The target is a DUF386 domain-containing protein from Planctomycetota, possibly a single domain of a longer chain. The binding site combines helical and loop residues near the N-terminus with nearby strands, and offers a mix of acidic, basic and nonpolar side chains.

Target sequence: MIIDRLSRAAQYRCLSPHISKAIDFITRADVETLACGEYELDGRSVYGIVQEYDTILSGENQLSRGTWEAHRKYIDLQLVVSGREGIGWADISTLAAGDYNSQQDFMPLVGDGHVLTLVAGSFMLLYPWDGHMPRLAVGEPEHVRKVVVKITYEDSSRG

The binder was an antibody Fv with a heavy chain (HC) and a light chain (LC), each numbered sequentially.

Starting design: VH: QVQLQQSGAELARPGASVKLSCKASGYSFTDSYINWVKQRTGQGLEWIGEIALFYDLIYYNEKFKGKATLTADKSSSTAYMQLSSLTSEDSAVYFCTRRRRASSSSRLPKLYWGQGTLVTVSA VL: QAVVTQESALTTSPGETVTLTCRSSTGAVGAVTVANWVQEKPDHLFTGLIGGTINRFPGVPARFSGSLIGDKAALTITGAQTEDEAIYFCALRIGNTIVFGGGTKLTVL

Computed backbone of the complex, before any changes:
């Protein structure tokens, strides 16, 4: 897991060509005015999702009672464009996994972890082993504009 | 009331540098995207670069890297463009433009243009 | 190196509908490549008309509209007026850069 500011995003281009394309998208000067929807950056190997929603008021037990998620096919690069969002994070080895849904690239999990706050201009890079719970309010619920870039995860150990 | 006030005309010699200013008023300066645009007599427009003040990001047209340097002073709400190693090809009118960060209440903020600054490079 | 192409000149009459187009040498205008339209009147009077390819900036008259026609951006003036005589520039965002077209001189006779 990586968390950082847009002003330092260029440092992570070296991780892969696909991550470099994702960084190109989140650093567009017009990212705030793109219509909500999907954007193919390299077919389905790298695609962006622009979305808006209200964060959810966090109860005292939200992390332990709520549903965490992880992905197998894609790495997430998540940028908060406006507003603030709490994202629960934990290594999936510390969570109890449910069944993986390959059509949605979604594995539900339950357990506990830590809340990380993303303010406007902050991003998070989430690998398949990064369990997360997005959309949490930081204090009161607020409107968030979010960009998620899905980046094909390539297991280099298989050569 | 949103305004953009650009600095006055510049007369410079080849090889010199000039620093143009664009003073913004109205909404918070750090919520601004500031662009710089060049227009030579009888020519179209060329985009030079953009500074996204909230994100601390600067974008340049590759043609102007090494020629133009974009900066800003948040305390005076002023954006700057320095042109270096001037040649006659740098003689033009230079404009700054400003728009605010988008929000749920303003998805396409109004685009403001400065009045332009004439730069004349002569031997 | 993207080249953005516009008609060099168009002539119309008051009350008529005219459409200006804008295309990129490197790909279709669309969701990823976004167009803005800017009007220039005498004495360097620039007014932003259209952003995000289809959206009028606040205060722009309703006769101006932005659209896609095939792989091109288009600016349509529905019911042209004599004060619409101007030069119209298309600006395309391509990657992290903005590229202007050469401008279309609109004459309203």
């Amino acid at each position: 897991m990586i968390i950082d500011r847009l002003s330092r995003a260029a440092q992570y281009r070296c991780l892969s060509p696909h991550i470099s394309k994702a960084i190109d998208f989140i650093t567009r000067a017009d990212v705030e005015t793109l219509a909500c929807g999907e954007y193919e950056l390299d077919g389905r190997s790298v695609y962006g999702i622009v979305q808006e929603y209200d964060t959810i008021l966090s109860g005292e037990n939200q992390l332990s009672r709520g549903t965490w998620e992880a992905h197998r096919k894609y790495i997430d690069l998540q940028l908060v464009v406006s507003g603030r969002e709490g994202i629960g994070w934990a290594d999936i080895s510390t969570l109890a996994a449910g069944d993986y849904n390959s059509q949605q690239d979604f594995m539900p999990l339950v357990g506990d972890g830590h809340v990380l706050t993303l303010v406007a201009g902050s991003f998070m890079l989430l690998y398949p082993w990064d369990g997360h719970m997005p959309r949490l309010a930081v204090g009161e619920p607020e409107h968030v504009r979010k960009v998620v870039v899905k980046i094909t995860y390539e297991d280099s150990s298989r050569g | 009331q949103v305004q953009l006030q650009q600095s006055g005309a510049e007369l410079a010699r080849p090889g010199a540098s000039v620093k143009l200013s664009c003073k913004a008023s109205g909404y918070s300066f750090t919520d601004s995207y500031i662009n710089w645009v060049k227009q030579r007599t009888g020519q179209g427009l060329e985009w030079i670069g953009e500074i996204a003040l909230f994100y601390d990001l600067i974008y340049y047209n590759e043609k102007f890297k090494g020629k133009a340097t974009l900066t800003a002073d948040k305390s005076s709400s002023t954006a700057y463009m320095q042109l270096s190693s001037l040649t006659s090809e740098d003689s033009a009118v230079y404009f700054c433009t400003r728009r605010r960060r988008a929000s749920s209440s303003s998805r396409l903020p109004k685009l403001y243009w400065g009045q332009g600054t004439l730069v004349t490079v002569s031997a | 190196q993207a080249v953005v192409t516009q008609e060099s000149a168009l002539t119309t009459s008051p009350g008529e509908t005219v459409t200006l187009t804008c295309r990129s040498s490197t790909g279709a205008v669309g969701a990823v490549t976004v167009a803005n339209w800017v009007q220039e009147k005498p004495d360097h009077l620039f007014t932003g008309l259209i952003g995000g390819t289809i959206n009028r900036f606040p205060g722009v008259p309703a006769r101006f509209s932005g659209s896609l026609i095939g792989d091109k951006a288009a600016l349509t003036i529905t019911g042209a007026q004599t004060e619409d005589e101007a030069i119209y520039f298309c600006a395309l965002r391509i990657g992290n850069t903005i590229v202007f077209g050469g401008g279309t001189k609109l004459t309203v006779l």

All structures and effects described here are predictions from a structural model and have not been verified by experiment. Residues marked HC or LC belong to the binder, and unmarked ones to the target.

In the starting design, HC Y33, HC Y55, HC R101 and HC A102 surrounded E32, while HC F54, HC Y55 and HC L57 covered L6, T27, A120 and G121. LC A31 and LC V32 lay against Y39, and LC R93 formed a salt bridge with D30. Each variant was compared with the template, meaning the best design up to that point.

The first variant, LC G51Q, was predicted to bind more tightly than the starting design. This framework glycine had made no steady contact, whereas glutamine reached T33 and hydrogen-bonded to it. A neutral amide suits a threonine hydroxyl, and the added bond probably explains the gain. Elsewhere, HC L57 picked up S7 and HC Y59 lost its packing on A29. The variant became the template.

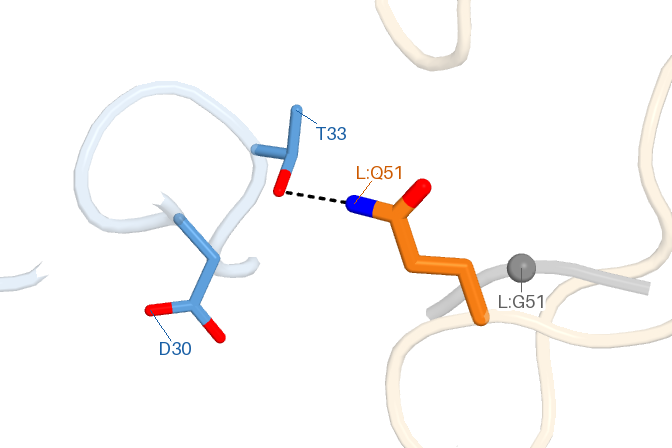
LC G51Q beside target D30 and T33, with the old side chain in gray, the new one in orange and target residues in blue. Only one of the repeated predictions is pictured each time, with dashes for its possible hydrogen bonds; only those that persist from model to model count as bonds in the text.

With HC Y33W, HC Y59W and HC R107P together, the modelled grip on the target was far worse, and no reliable binding arrangement emerged. HC Y33 had hydrogen-bonded to E32 and the A29 backbone, HC Y59 to the T27 backbone, and HC R107 had paired with E52 while sitting near the like charge of R145. Tryptophan is bulkier than tyrosine and lacks its hydroxyl, and proline removes a charge and constrains the loop. Any of these could have been responsible, and none was kept.

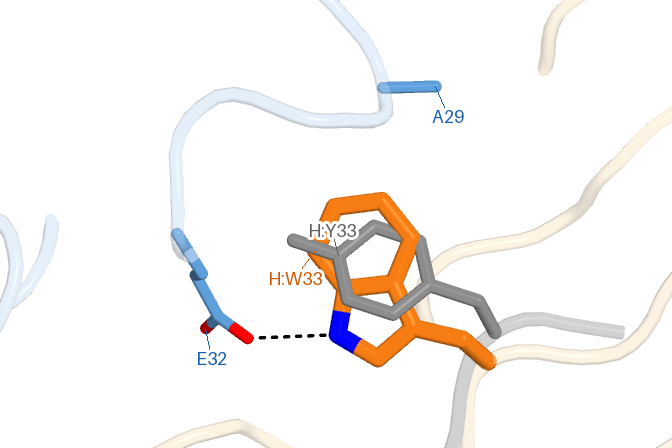
HC Y33W with target A29 and E32.

The binder was next changed by HC L57Y, and the predicted result was a large impairment. The CDR-H2 leucine had packed against L6, S7 and T27, but with tyrosine the model could not place the antibody with confidence. The space between those residues probably suited a compact aliphatic group better than a long, rigid ring. Leucine stayed.

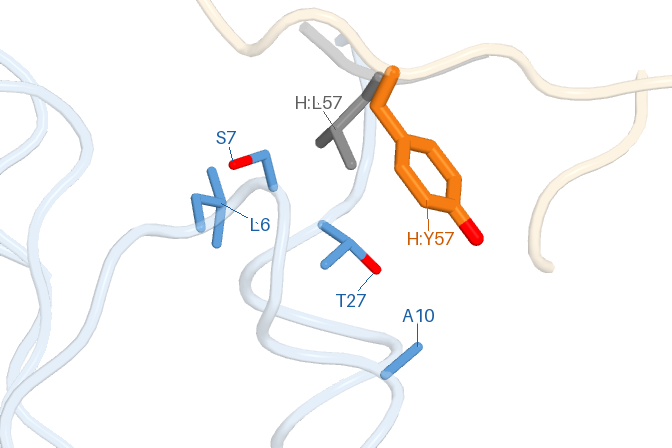
HC L57Y laid onto the template's pose, with target L6, S7, A10 and T27.

The complex with the HC Y55F variant was computed to be far tighter than that of the template. The CDR-H2 tyrosine had packed on L6 and G121 and hydrogen-bonded to E32 and the V81 backbone. Phenylalanine kept the packing and also lay against E32, although it gave up both hydrogen bonds and HC A102 lost its backbone bond to E32. A hydroxyl must shed water to enter an interface, and here its bonds may not have repaid that cost. The mutation was carried forward.

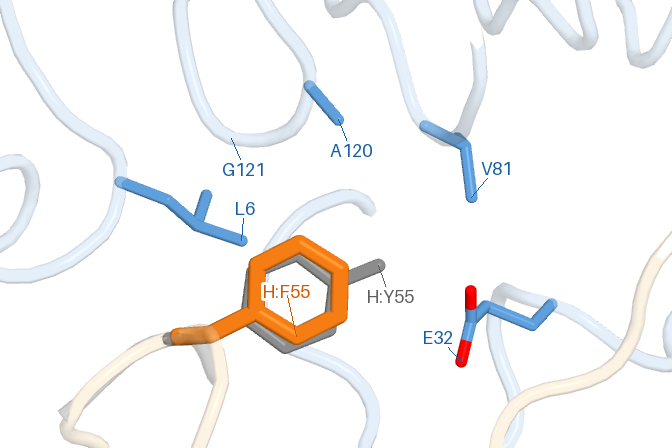
HC Y55F among target L6, E32, V81, A120 and G121.

HC A102L seemed to hurt binding in the model. Alanine at this CDR-H3 position had packed on E32, and leucine packed on T33 instead. HC Y59 gained a contact with R28 and LC N96 a bond to the A29 backbone, but HC Y33 packing on A29, the HC R99 bond to A29 and LC A31 packing on Y39 were lost. The branched side chain may have unsettled the surrounding fit, and it was dropped.

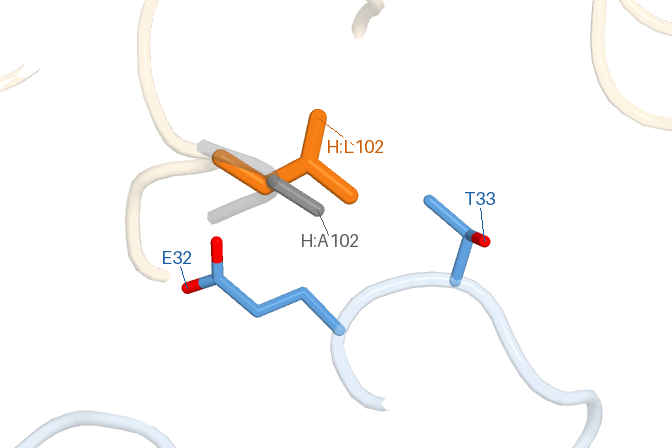
HC A102L beside target E32 and T33.

HC A52S was predicted to weaken binding. Neither alanine nor serine at this CDR-H2 position touched the target steadily, so the contacts do not explain the result. The template was unchanged.

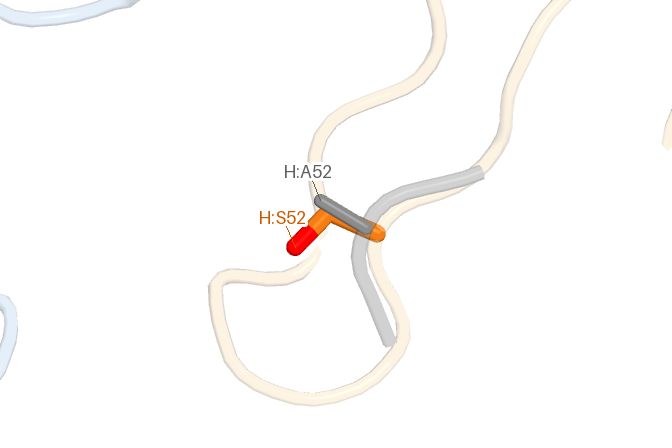
HC A52S, with no target residue close enough to be drawn.

The variant combining HC F55S, HC D56N and HC R101H was predicted to be far looser than the template. HC F55 had packed on L6, E32 and G121, HC D56 had grazed S7, and HC R101 had formed a salt bridge with E32 and a hydrogen bond to the V81 backbone. The antibody now docked differently, with HC S55 brushing V110, HC N56 making no steady contact and HC H101 lying on T67 and F106. Losing a ring and a charge together plausibly released the original site, though the individual effects could not be separated. The set was discarded.

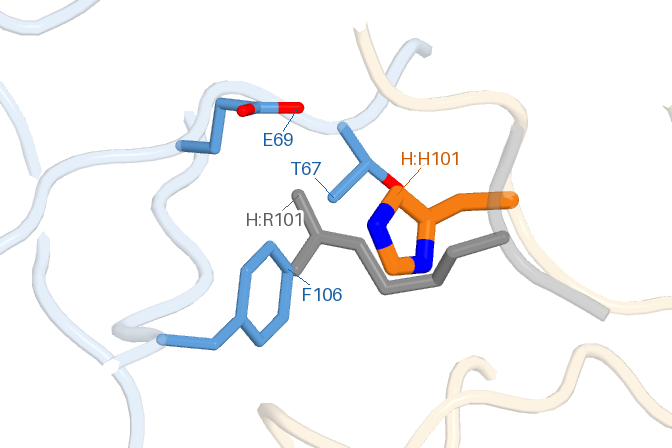
HC R101H with target T67, E69 and F106, the old binder laid onto the new pose.

With HC S103T, the modelled grip was about the same. This CDR-H3 position had no steady contact before or after, so the extra methyl group apparently had nothing to engage. Serine was retained.

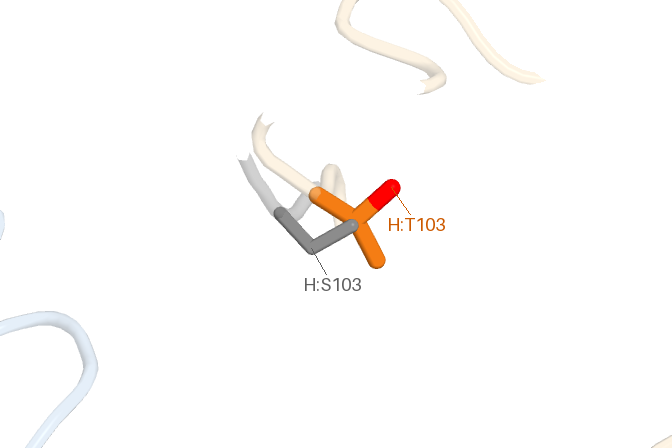
HC S103T, with no target residue near enough to show.

Changing the binder by HC R101L brought a large predicted impairment. Leucine still packed on E32 but could supply neither the salt bridge to it nor the hydrogen bond to the V81 backbone. The antibody shifted, and HC F55 also lost contact with E32. This suggested that the charged tip of the arginine mattered beyond the packing of its stem, and arginine stayed.

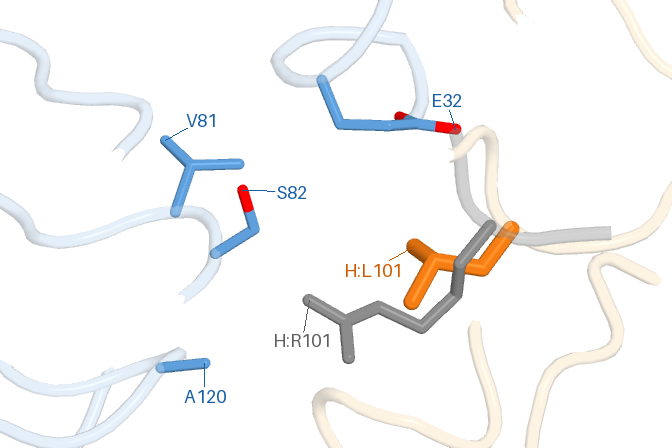
HC R101L with target E32, V81, S82 and A120.

The HC R99V variant was computed to bind far less tightly than the template. This CDR-H3 arginine had donated a hydrogen bond to the A29 backbone, and with valine no dependable complex was found. A short nonpolar side chain cannot make that bond and may also have altered the base of the loop. The mutation was not kept.

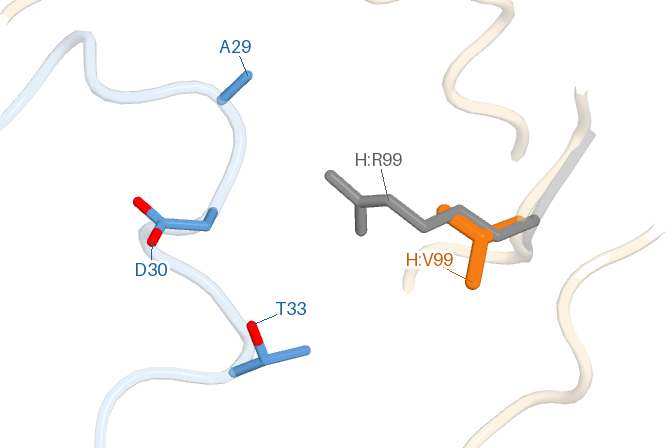
HC R99V laid onto the template's pose, with target A29, D30 and T33.

Together, HC Y59N, HC A102K and LC N96H seemed to help binding in the model. HC N59 kept the tyrosine's hydrogen bond to the T27 backbone without its packing on A29. HC K102 packed on both E32 and T33 and restored the backbone bond to E32. In CDR-L3, where asparagine had only skimmed D24, T27, R28 and A29, LC H96 hydrogen-bonded to D24 and packed on T27.

Elsewhere, HC R99 gained a salt bridge with E32, LC V32 reached L41 and LC R93 packed on R28, while HC F55 lost E32 and HC L57 lost L6. A flexible, positive lysine may suit this acidic neighbourhood better than the leucine tried earlier, but no mutation could be credited alone. All three entered the template.

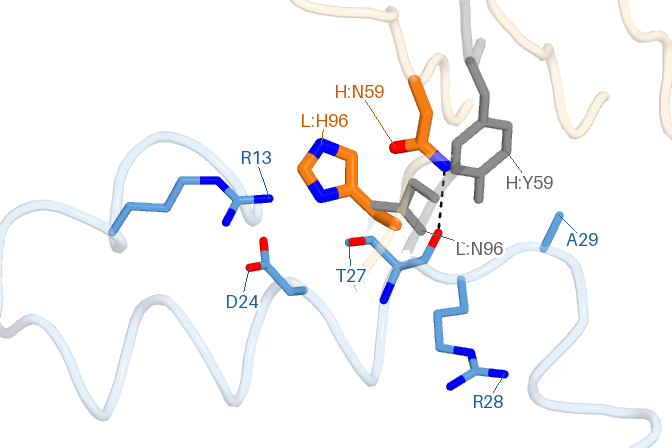
LC N96H and HC Y59N with target R13, D24, T27, R28 and A29.

LC V32M was predicted to hurt binding. Like the CDR-L1 valine, methionine packed on Y39 and L41 and kept a backbone hydrogen bond to R28, and it also reached F25. HC L57 regained L6, and LC H96 added bonds to T27 and the D24 backbone. However, HC N59 lost its bond to T27, and HC R99 lost both A29 and E32. The longer side chain probably gained its packing at the expense of these heavy-chain contacts, so valine stayed.

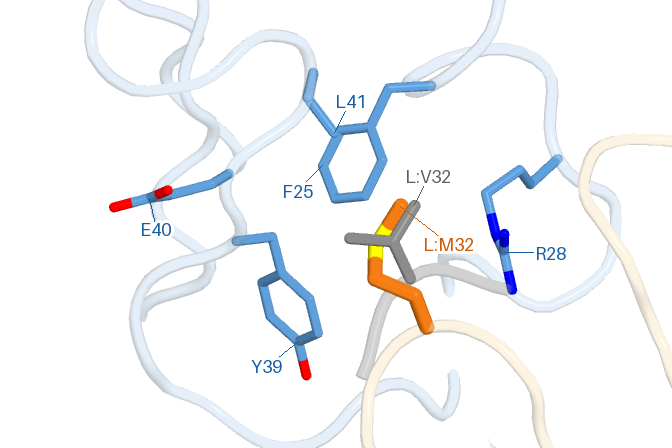
LC V32M among target F25, R28, Y39, E40 and L41.

The HC R101I variant was predicted to be far looser than the template. As with leucine, packing on E32 survived while the salt bridge and the V81 backbone bond disappeared. HC Y33 replaced HC R99 in bonding to A29, and LC H96 no longer packed on T27. The result again pointed to a need for a long, positive hydrogen-bond donor here, and the template stood.

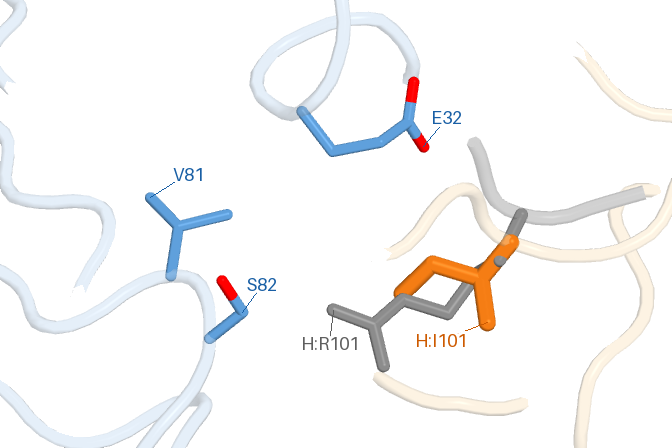
HC R101I with target E32, V81 and S82.

With HC D56Y, the modelled grip was worse. Aspartate and tyrosine alike only grazed S7, so the ring added no real packing, and HC R99 lost its bond to the A29 backbone. The effect may have been indirect, since the local contacts do not account for it. Aspartate was kept.

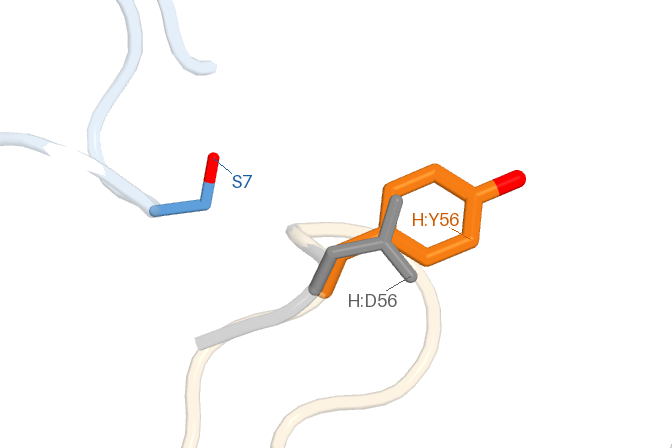
HC D56Y near target S7.

Changing the binder by HC N59S gave a predicted impairment. Asparagine had hydrogen-bonded to the T27 backbone, whereas serine made no steady contact. HC L57 regained L6, but LC V32 lost L41. Tyrosine and asparagine had both made the T27 bond, so serine was probably too short to reach. It was not adopted.

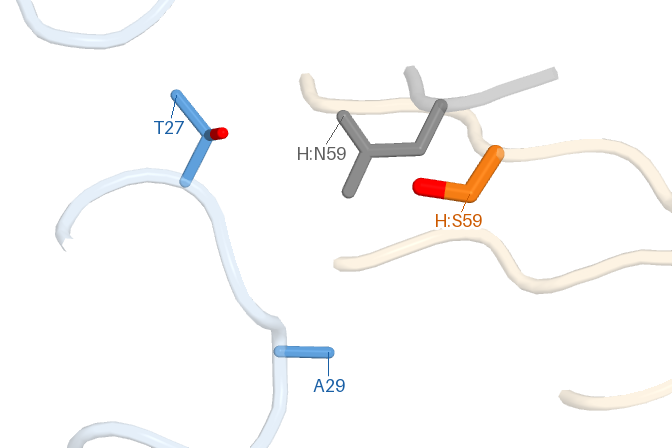
HC N59S with target T27 and A29.

The best design overall carried HC Y55F, HC Y59N, HC A102K, LC G51Q and LC N96H. It was predicted to bind far better than the starting design, with a confidently modelled interface, although the bond from LC Q51 to T33 was no longer among its contacts.

Final design: VH: QVQLQQSGAELARPGASVKLSCKASGYSFTDSYINWVKQRTGQGLEWIGEIALFFDLINYNEKFKGKATLTADKSSSTAYMQLSSLTSEDSAVYFCTRRRRKSSSSRLPKLYWGQGTLVTVSA VL: QAVVTQESALTTSPGETVTLTCRSSTGAVGAVTVANWVQEKPDHLFTGLIQGTINRFPGVPARFSGSLIGDKAALTITGAQTEDEAIYFCALRIGHTIVFGGGTKLTVL

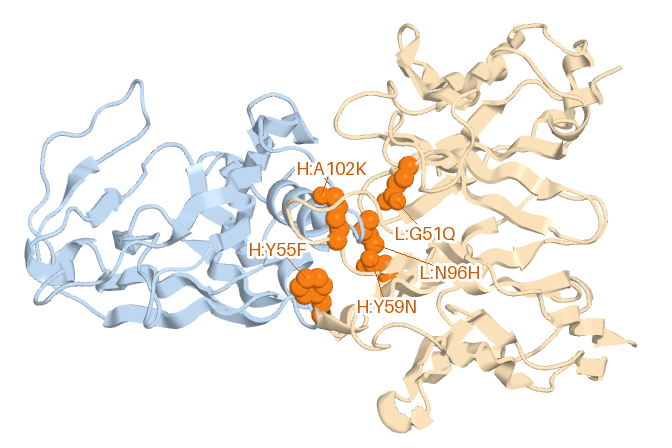
The final complex, with the target in pale blue, the binder in pale orange and side chains that differ from the start as orange spheres.

The predictions favor a binder built around E32, with arginines at HC 99 and HC 101 that pair with it and bond to the A29 and V81 backbones. HC Y33 and HC K102 complete that cluster. The neighbouring patch of L6, A120 and G121 suits nonpolar rings at HC 54 and HC 55, with phenylalanine preferred to tyrosine at HC 55. T27 suits a compact leucine at HC 57 and a donor long enough to reach its backbone from HC 59. On the light chain, the favored design has valine at LC 32 against Y39 and L41, arginine at LC 93 for D30, histidine at LC 96 for D24, and glutamine at LC 51.

The predictions argue against nonpolar replacements for either HC R99 or HC R101, tyrosine at HC 56 or HC 57, serine at HC 52 or HC 59, leucine at HC 102 and methionine at LC 32. Extra bulk tended to be disfavored when it disturbed the polar contacts along T27 to E32, even if it added packing of its own.